# Tuning a Minibinder for Ribosomal Protein uL22

The target is uL22, a protein of the bacterial large ribosomal subunit.

Target sequence: MEAKAVAKNIRISPRKARLVVDMIRGKGLEEARAILKFTPHRGSAPIAKVLNSAAANAINNLDLLEDSLFVKAAYVDEGMVFKRVLPRARGRADIIRKKTSHITIIVGEKNGK

Starting binder, 72 residues: MSEEERKKAEEYMEKVAENLKDEIGEKVYEEMKEVLEEVKKEEIDSPEEVLGLFLQKAMKVIDEDEEEEEKQ

Predicted complex (target, then binder):
């Protein structure tokens, strides 16, 4: 049994997001929360919210025990890209791309069925 | 930090380093050494905090690469 949560267009680039989700993949729920707590990025709170939502789905909808949960899968898809204007000297302007990520977290049971 | 916690912190850092190795090469291991020295100096006692410090360095490297790509 497993439960899933997704958040779309989180303001973290896919490369940074993959560093984070790679660290939590395979970890117990408590360890994954600790890793996210110390992750130094504005996007860590939304990722933690996705983890907690997946855990809540497992507990509330599947009657699984919180102590039995681990991150069975975690992956990143490219989200929407925002374009921002960066003013430069002599009337020039650069366009910078602000990337976002879709984060999917699946929790399952240790020794799962 | 205990020996078990130190090994765990090193395992976390090695995982991050493998993800960065293709981008900054063997320099990633010099960054890892710097984090370990900072951990001793500041008496950081949590493997997750050590990971956070190394992630901060890793994310700055990614920011610099992404800024260079945008200039291209």
């Amino acid at each position: 049994m497993e439960a899933k949560a997704v958040a779309k267009n989180i303001r973290i680039s896919p490369r940074k997001a993959r560093l984070v989700v790679d660290m939590i993949r395979g970890k117990g729920l408590e360890e994954a929360r600790a890793i996210l707590k110390f992750t130094p990025h504005r996007g860590s709170a939304p990722i933690a919210k996705v983890l907690n939502s997946a855990a809540a789905n497992a507990i509330n909808n599947l009657d699984l025990l919180e102590d039995s949960l681990f991150v069975k899968a975690a992956y990143v898809d490219e989200g929407m890209v925002f374009k921002r204007v960066l003013p430069r000297a002599r009337g020039r302007a650069d366009i910078i791309r602000k990337k976002t990520s879709h984060i999917t977290i699946i929790v399952g049971e240790k020794n799962g069925k | 930090m205990s020996e078990e916690e130190r090994k765990k912190a090193e395992e976390y850092m090695e995982k991050v380093a493998e993800n960065l190795k293709d981008e900054i090469g063997e320099k990633v291991y010099e960054e890892m050494k710097e984090v370990l020295e900072e951990v001793k100096k500041e008496e950081i006692d949590s493997p997750e905090e050590v990971l956070g410090l190394f992630l901060q360095k890793a994310m700055k490297v990614i920011d610099e690469d992404e800024e260079e790509e945008e200039k291209q």

The site is largely helical. Target Leu19, Val20, Met23, Ile35 and Phe38 offer a hydrophobic surface, bordered by basic Arg15 and Lys16 and acidic Asp22 and Glu31. The binder meets it with helices 1 and 3.

All structures and outcomes here are computed, and none is measured. Each mutant is made from and compared with the template, the best design so far.

## E23R and L51A

Incorporating E23R and L51A is predicted to reduce affinity. In helix 1, binder Glu23 forms a salt bridge with target Arg15, whereas arginine brings like charges together. In helix 3, shortening Leu51 keeps contact with target Met23 but gives up Ile35. Either repulsion or lost packing could be responsible.

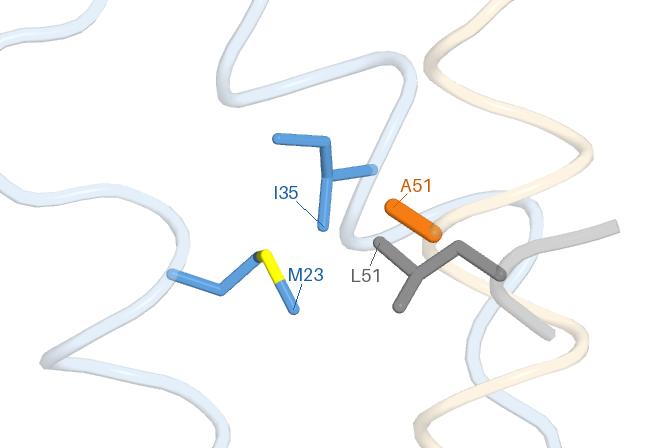
L51A near target Met23 and Ile35, with the old side chain gray, the new one orange and target residues blue. Throughout, dashed lines are the polar contacts of just the one model drawn; the text counts only contacts that most of the models share.

## Y12N, E49Q and E66S

Placed in the template, Y12N, E49Q and E66S seem unfavorable to predicted binding. Binder Tyr12 lies against target Met23 and Ile35 and hydrogen-bonds to Glu31, while asparagine only grazes Lys27. Serine loses the contacts of binder Glu66 with target Ser13 and Arg15. Gln49 still meets target Phe38, making the other replacements likelier causes.

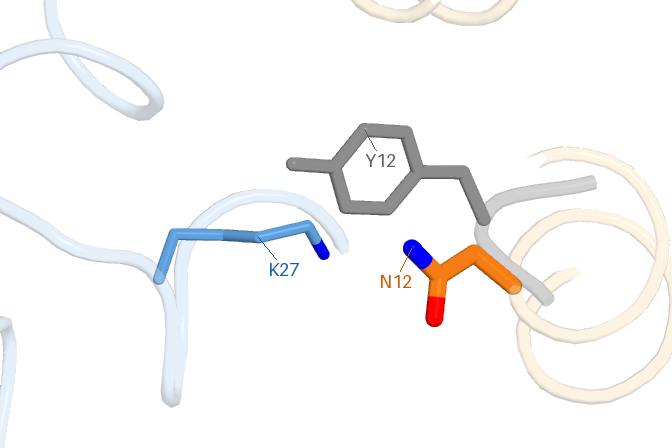
Y12N beside target Lys27, with the old binder laid onto the new pose.

## Y12G and L55Y

Once Y12G and L55Y are introduced, binding is expected to decrease sharply. The mutant cannot be placed reliably on the target. Glycine removes the Tyr12 side chain and tends to destabilize helices, while tyrosine may be too bulky where binder Leu55 rests against target Leu19, Thr39 and Pro40.

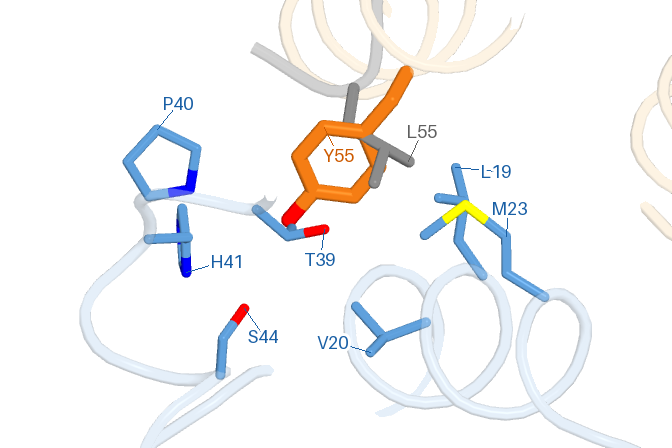
L55Y among target residues including Leu19, Met23, Thr39 and Pro40.

## E23I and L55Y

E23I with L55Y seems to diminish predicted affinity greatly, and the binding geometry is again uncertain. Isoleucine cannot reproduce the salt bridge from binder Glu23 to target Arg15. Both mutants containing Tyr55 fare badly, which suggests limited room there, although L55Y is never tested alone.

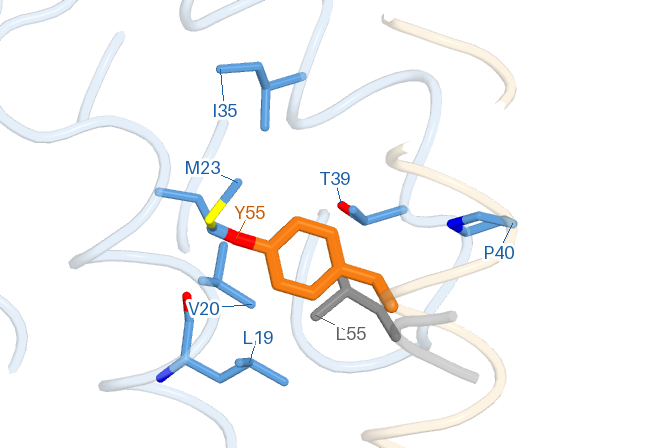
L55Y with target Leu19, Val20, Met23, Ile35, Thr39 and Pro40.

## E18K and G52A

Computationally, the binder carrying E18K and G52A binds less well than the template. Binder position 18 has no lasting target contact in either form, and position 52 only brushes target Phe38 and Pro40. Elsewhere, binder Tyr12 loses target Ile35 and binder Glu48 loses Ala34. The added methyl group may shift the fit, but the local contacts do not explain the result.

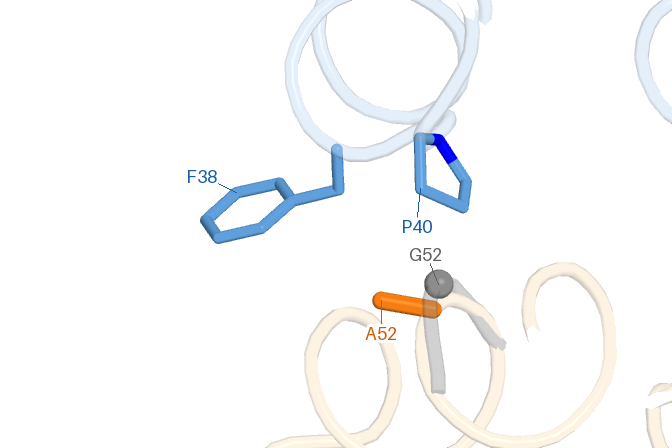
G52A beside target Phe38 and Pro40.

## Y12R and E48N

Under Y12R and E48N, predicted binding to the target is improved. Binder Arg12 retains tyrosine's packing against target Met23 and trades the Glu31 hydrogen bond for bonds to the backbone of Asp22, Met23 and Arg25. Its long reach and multiple donors suit backbone carbonyls, even with positive target Lys27 nearby.

Binder Asn48 stays against target Ala34 and Ile35 but lacks the negative charge that Glu48 holds near target Glu31. Both replacements plausibly help, and this mutant becomes the template.

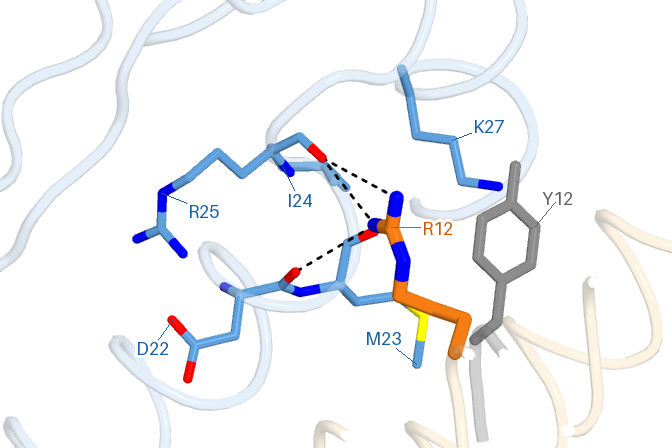
Y12R with target Asp22, Met23, Arg25 and Lys27, the old binder laid onto the new pose.

## A58L and M59Y

Incorporating A58L and M59Y is predicted to reduce affinity substantially. Binder position 58 touches target Leu19 either way. Flexible Met59 fits among target Lys16, Leu19, Val20 and His41; tyrosine keeps only Lys16 of these, turning to Pro40 and Gly43. Its new hydrogen bond to the Gly43 backbone apparently cannot offset the disturbed packing.

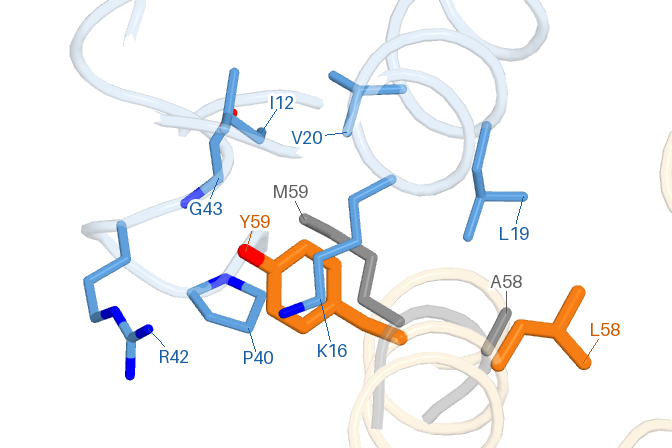
M59Y and A58L near target Lys16, Leu19, Val20, Pro40 and Gly43.

## N19D, L51V and A58L

It seems that N19D, L51V and A58L are highly unfavorable to modelled binding. Binder Val51, like alanine earlier, reaches target Met23 but not Ile35. Asp19 loses asparagine's faint contact with target Asp22, perhaps through repulsion. Leu58 still meets target Leu19, but in both A58L mutants binder Val16 loses target Leu19 and Asp22, hinting that the extra bulk displaces helix 1.

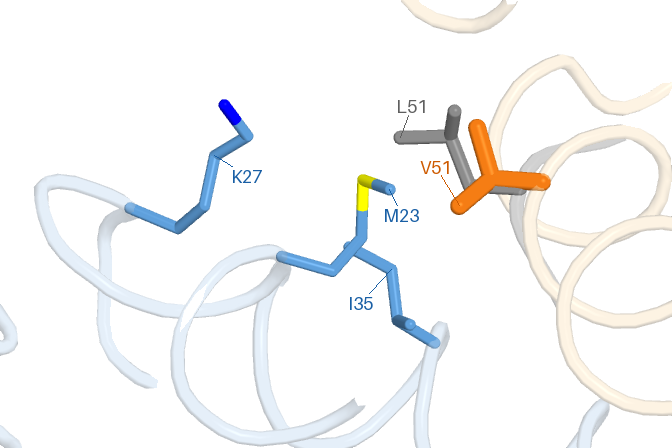
L51V with target Met23, Lys27 and Ile35.

## R12V, N19Y and I62W

With R12V, N19Y and I62W in place, binding is expected to fall far below that of the template. Binder Val12 loses all of arginine's target contacts, and Tyr19 finds no stable partner. Trp62 keeps isoleucine's contacts with target Arg15 and Lys16 and adds Leu19. The lost backbone hydrogen bonds of Arg12 offer the simplest explanation, though the larger rings may contribute.

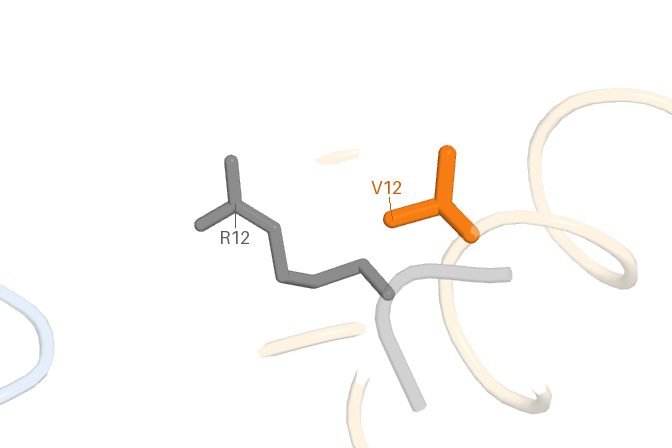
R12V with the old binder laid onto the new pose and no target residue close enough to draw.

## L55I, M59A and D63L

Together, L55I, M59A and D63L seem to diminish computed affinity severely, and no dependable pose emerges. In the template, Leu55 and Met59 cover target Leu19 and Val20, while Asp63 pairs with target Lys16 and hydrogen-bonds to His41. The replacements reshape the first side chain, truncate the second and neutralize the third, probably undermining much of the helix 3 interface.

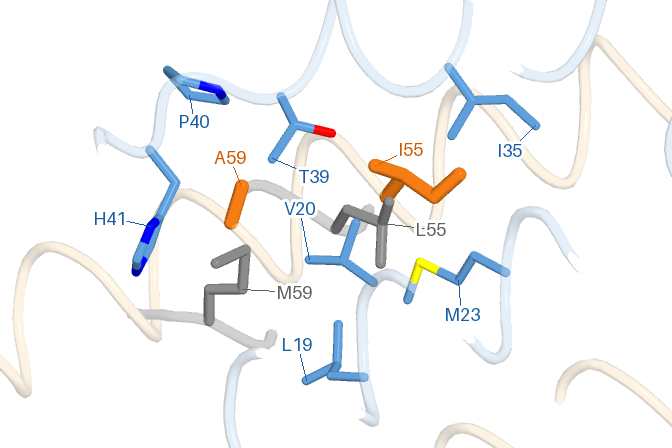
L55I and M59A near target Leu19, Val20, Met23, Thr39 and His41.

## K8A, E23R and E42V

Computationally, the binder carrying K8A, E23R and E42V binds better than the template. None of the outgoing residues holds a lasting target contact, nor does Ala8 in helix 1 or Val42 in a loop. Arg23 lies against target Arg18 despite their like charges, as arginines sometimes do. Binder Leu20 gains target Leu19, and binder Ile24 gains Arg15.

Helix 1 may therefore sit better, although no single replacement can be credited. Unlike in the starting design, Glu23 here has no salt bridge to lose. This mutant becomes the template.

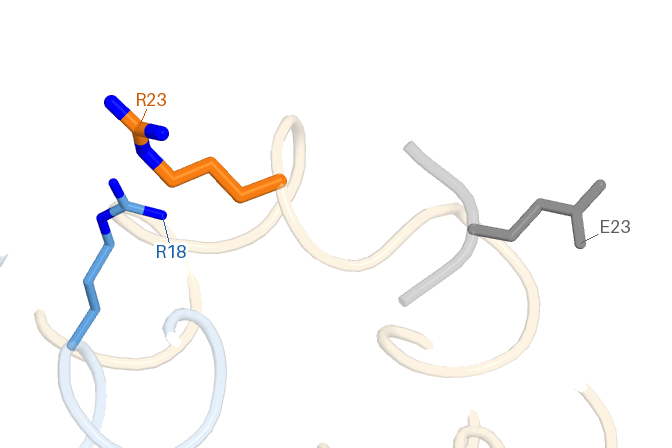
E23R beside target Arg18, with the old binder laid onto the new pose.

## N48E and I62D

Predicted binding under N48E and I62D is strongly impaired. Binder Glu48 returns a negative charge to the vicinity of target Glu31. Asp62 forms a salt bridge with target Arg15 but surrenders isoleucine's packing against Lys16, while binder Asp63 and Asp65 lose their salt bridges. The added acid may simply compete with its neighbors for partners.

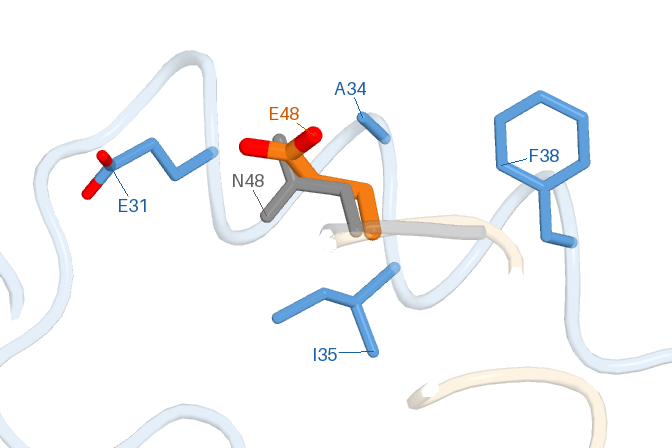
N48E with target Glu31, Ala34, Ile35 and Phe38.

## R23V and E70T

Incorporating R23V and E70T is predicted to leave affinity about the same. Binder Val23 contacts target Arg15 instead of Arg18, removing a like-charge pairing. Thr70 keeps target Ile96 but loses glutamate's salt bridge with Lys98. These effects may be small or may cancel, and the template is retained.

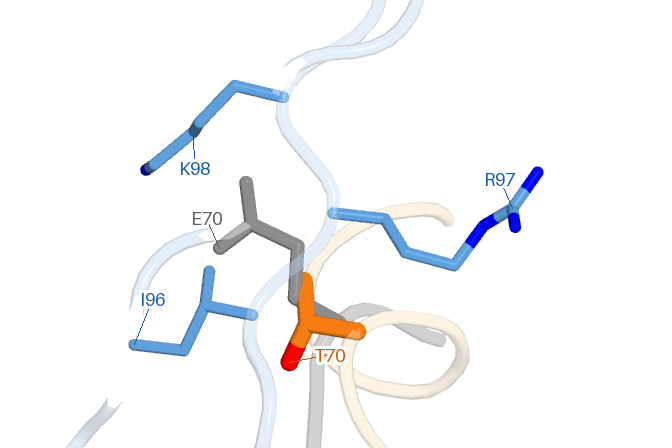
E70T beside target Ile96, Arg97 and Lys98.

## L20M and Q56K

Placed in the template, L20M and Q56K seem largely inconsequential for predicted binding. Binder Met20, hydrophobic like leucine, keeps target Arg18 and Leu19 and adds Arg15, which binder Ile24 relinquishes. Lys56 rests against target Pro40 as glutamine does. Coverage of the target changes little, and neither replacement is carried forward.

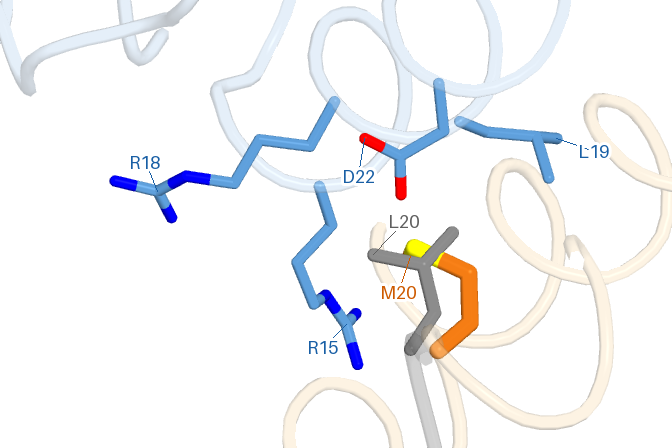
L20M with target Arg15, Arg18, Leu19 and Asp22.

## G52N and M59Y

Once G52N and M59Y are made, binding is expected to decrease markedly. Where glycine scarcely reaches the target, binder Asn52 contacts Phe38 and hydrogen-bonds to Thr39. Tyr59 keeps methionine's partners and adds target Ile12 and Leu19. However, binder Glu49 loses target Phe38, and binder Asp63 loses its bond to His41. Crowding may outweigh the added contacts.

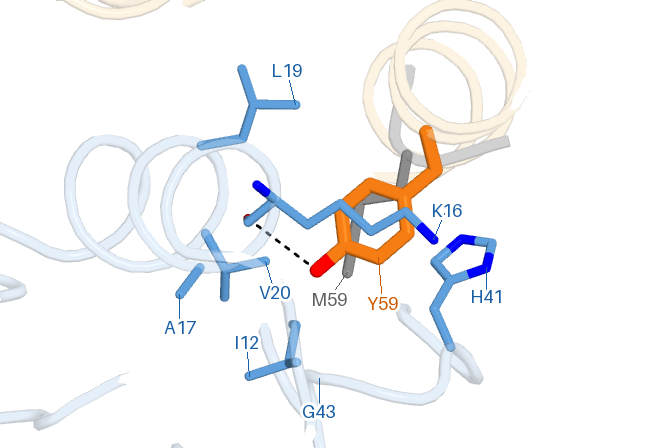
M59Y among target residues including Ile12, Lys16, Leu19, Val20 and His41.

## E14L, E49Q and I62D

The combination of E14L, E49Q and I62D seems to diminish modelled affinity greatly, leaving no trustworthy pose to inspect. In the template, Glu14 has no regular target partner, Glu49 meets target Phe38, and Ile62 lies against target Arg15 and Lys16. I62D again accompanies a large loss, suggesting that aspartate is a poor substitute for this nonpolar contact.

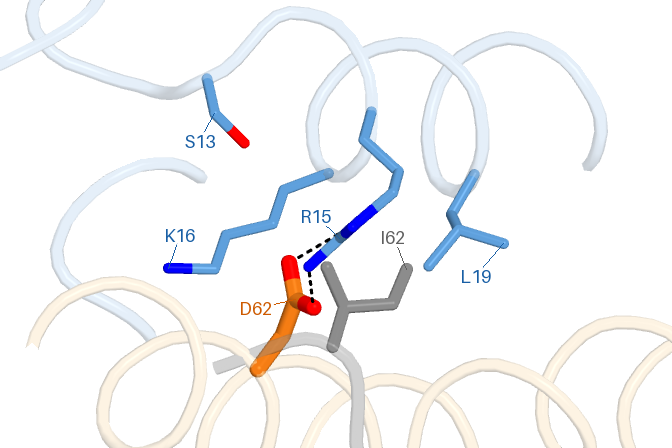
I62D with target Ser13, Arg15, Lys16 and Leu19.

## The design with K8A, Y12R, E23R, E42V and E48N

The best design overall carries these five replacements. It is predicted to bind far better than the starting binder, and its interface is modelled with confidence.

Final sequence: MSEEERKAAEERMEKVAENLKDRIGEKVYEEMKEVLEEVKKVEIDSPNEVLGLFLQKAMKVIDEDEEEEEKQ

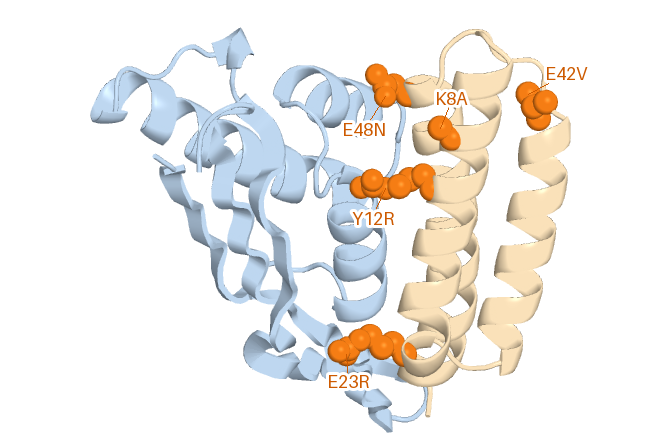
The whole final complex, with the target pale blue, the binder pale orange and side chains that differ from the start as orange spheres.

## What uL22 wants from a binder

The predictions favor a core of medium-sized hydrophobic side chains on helix 3. Binder Leu51, Leu55 and Met59 cover target Leu19, Val20, Met23 and Ile35, while Ile62 lies against target Arg15 and Lys16. Between them, binder Gly52 and Ala58 appear best left small.

Around this core, they favor complementary polar groups. Binder Arg12 donates hydrogen bonds to the target backbone, and neutral Asn48 sits beside target Glu31. Acidic binder residues 63, 65 and 66 pair with target Arg15 and Lys16. Binder positions 20, 23, 56 and 70 appear more tolerant.

The changes to avoid are short side chains at binder positions 12 and 51, tyrosine at 55 or 59, added bulk at 52 or 58, and acids at 48 or 62. Because every mutant combines replacements, each of these preferences remains an inference.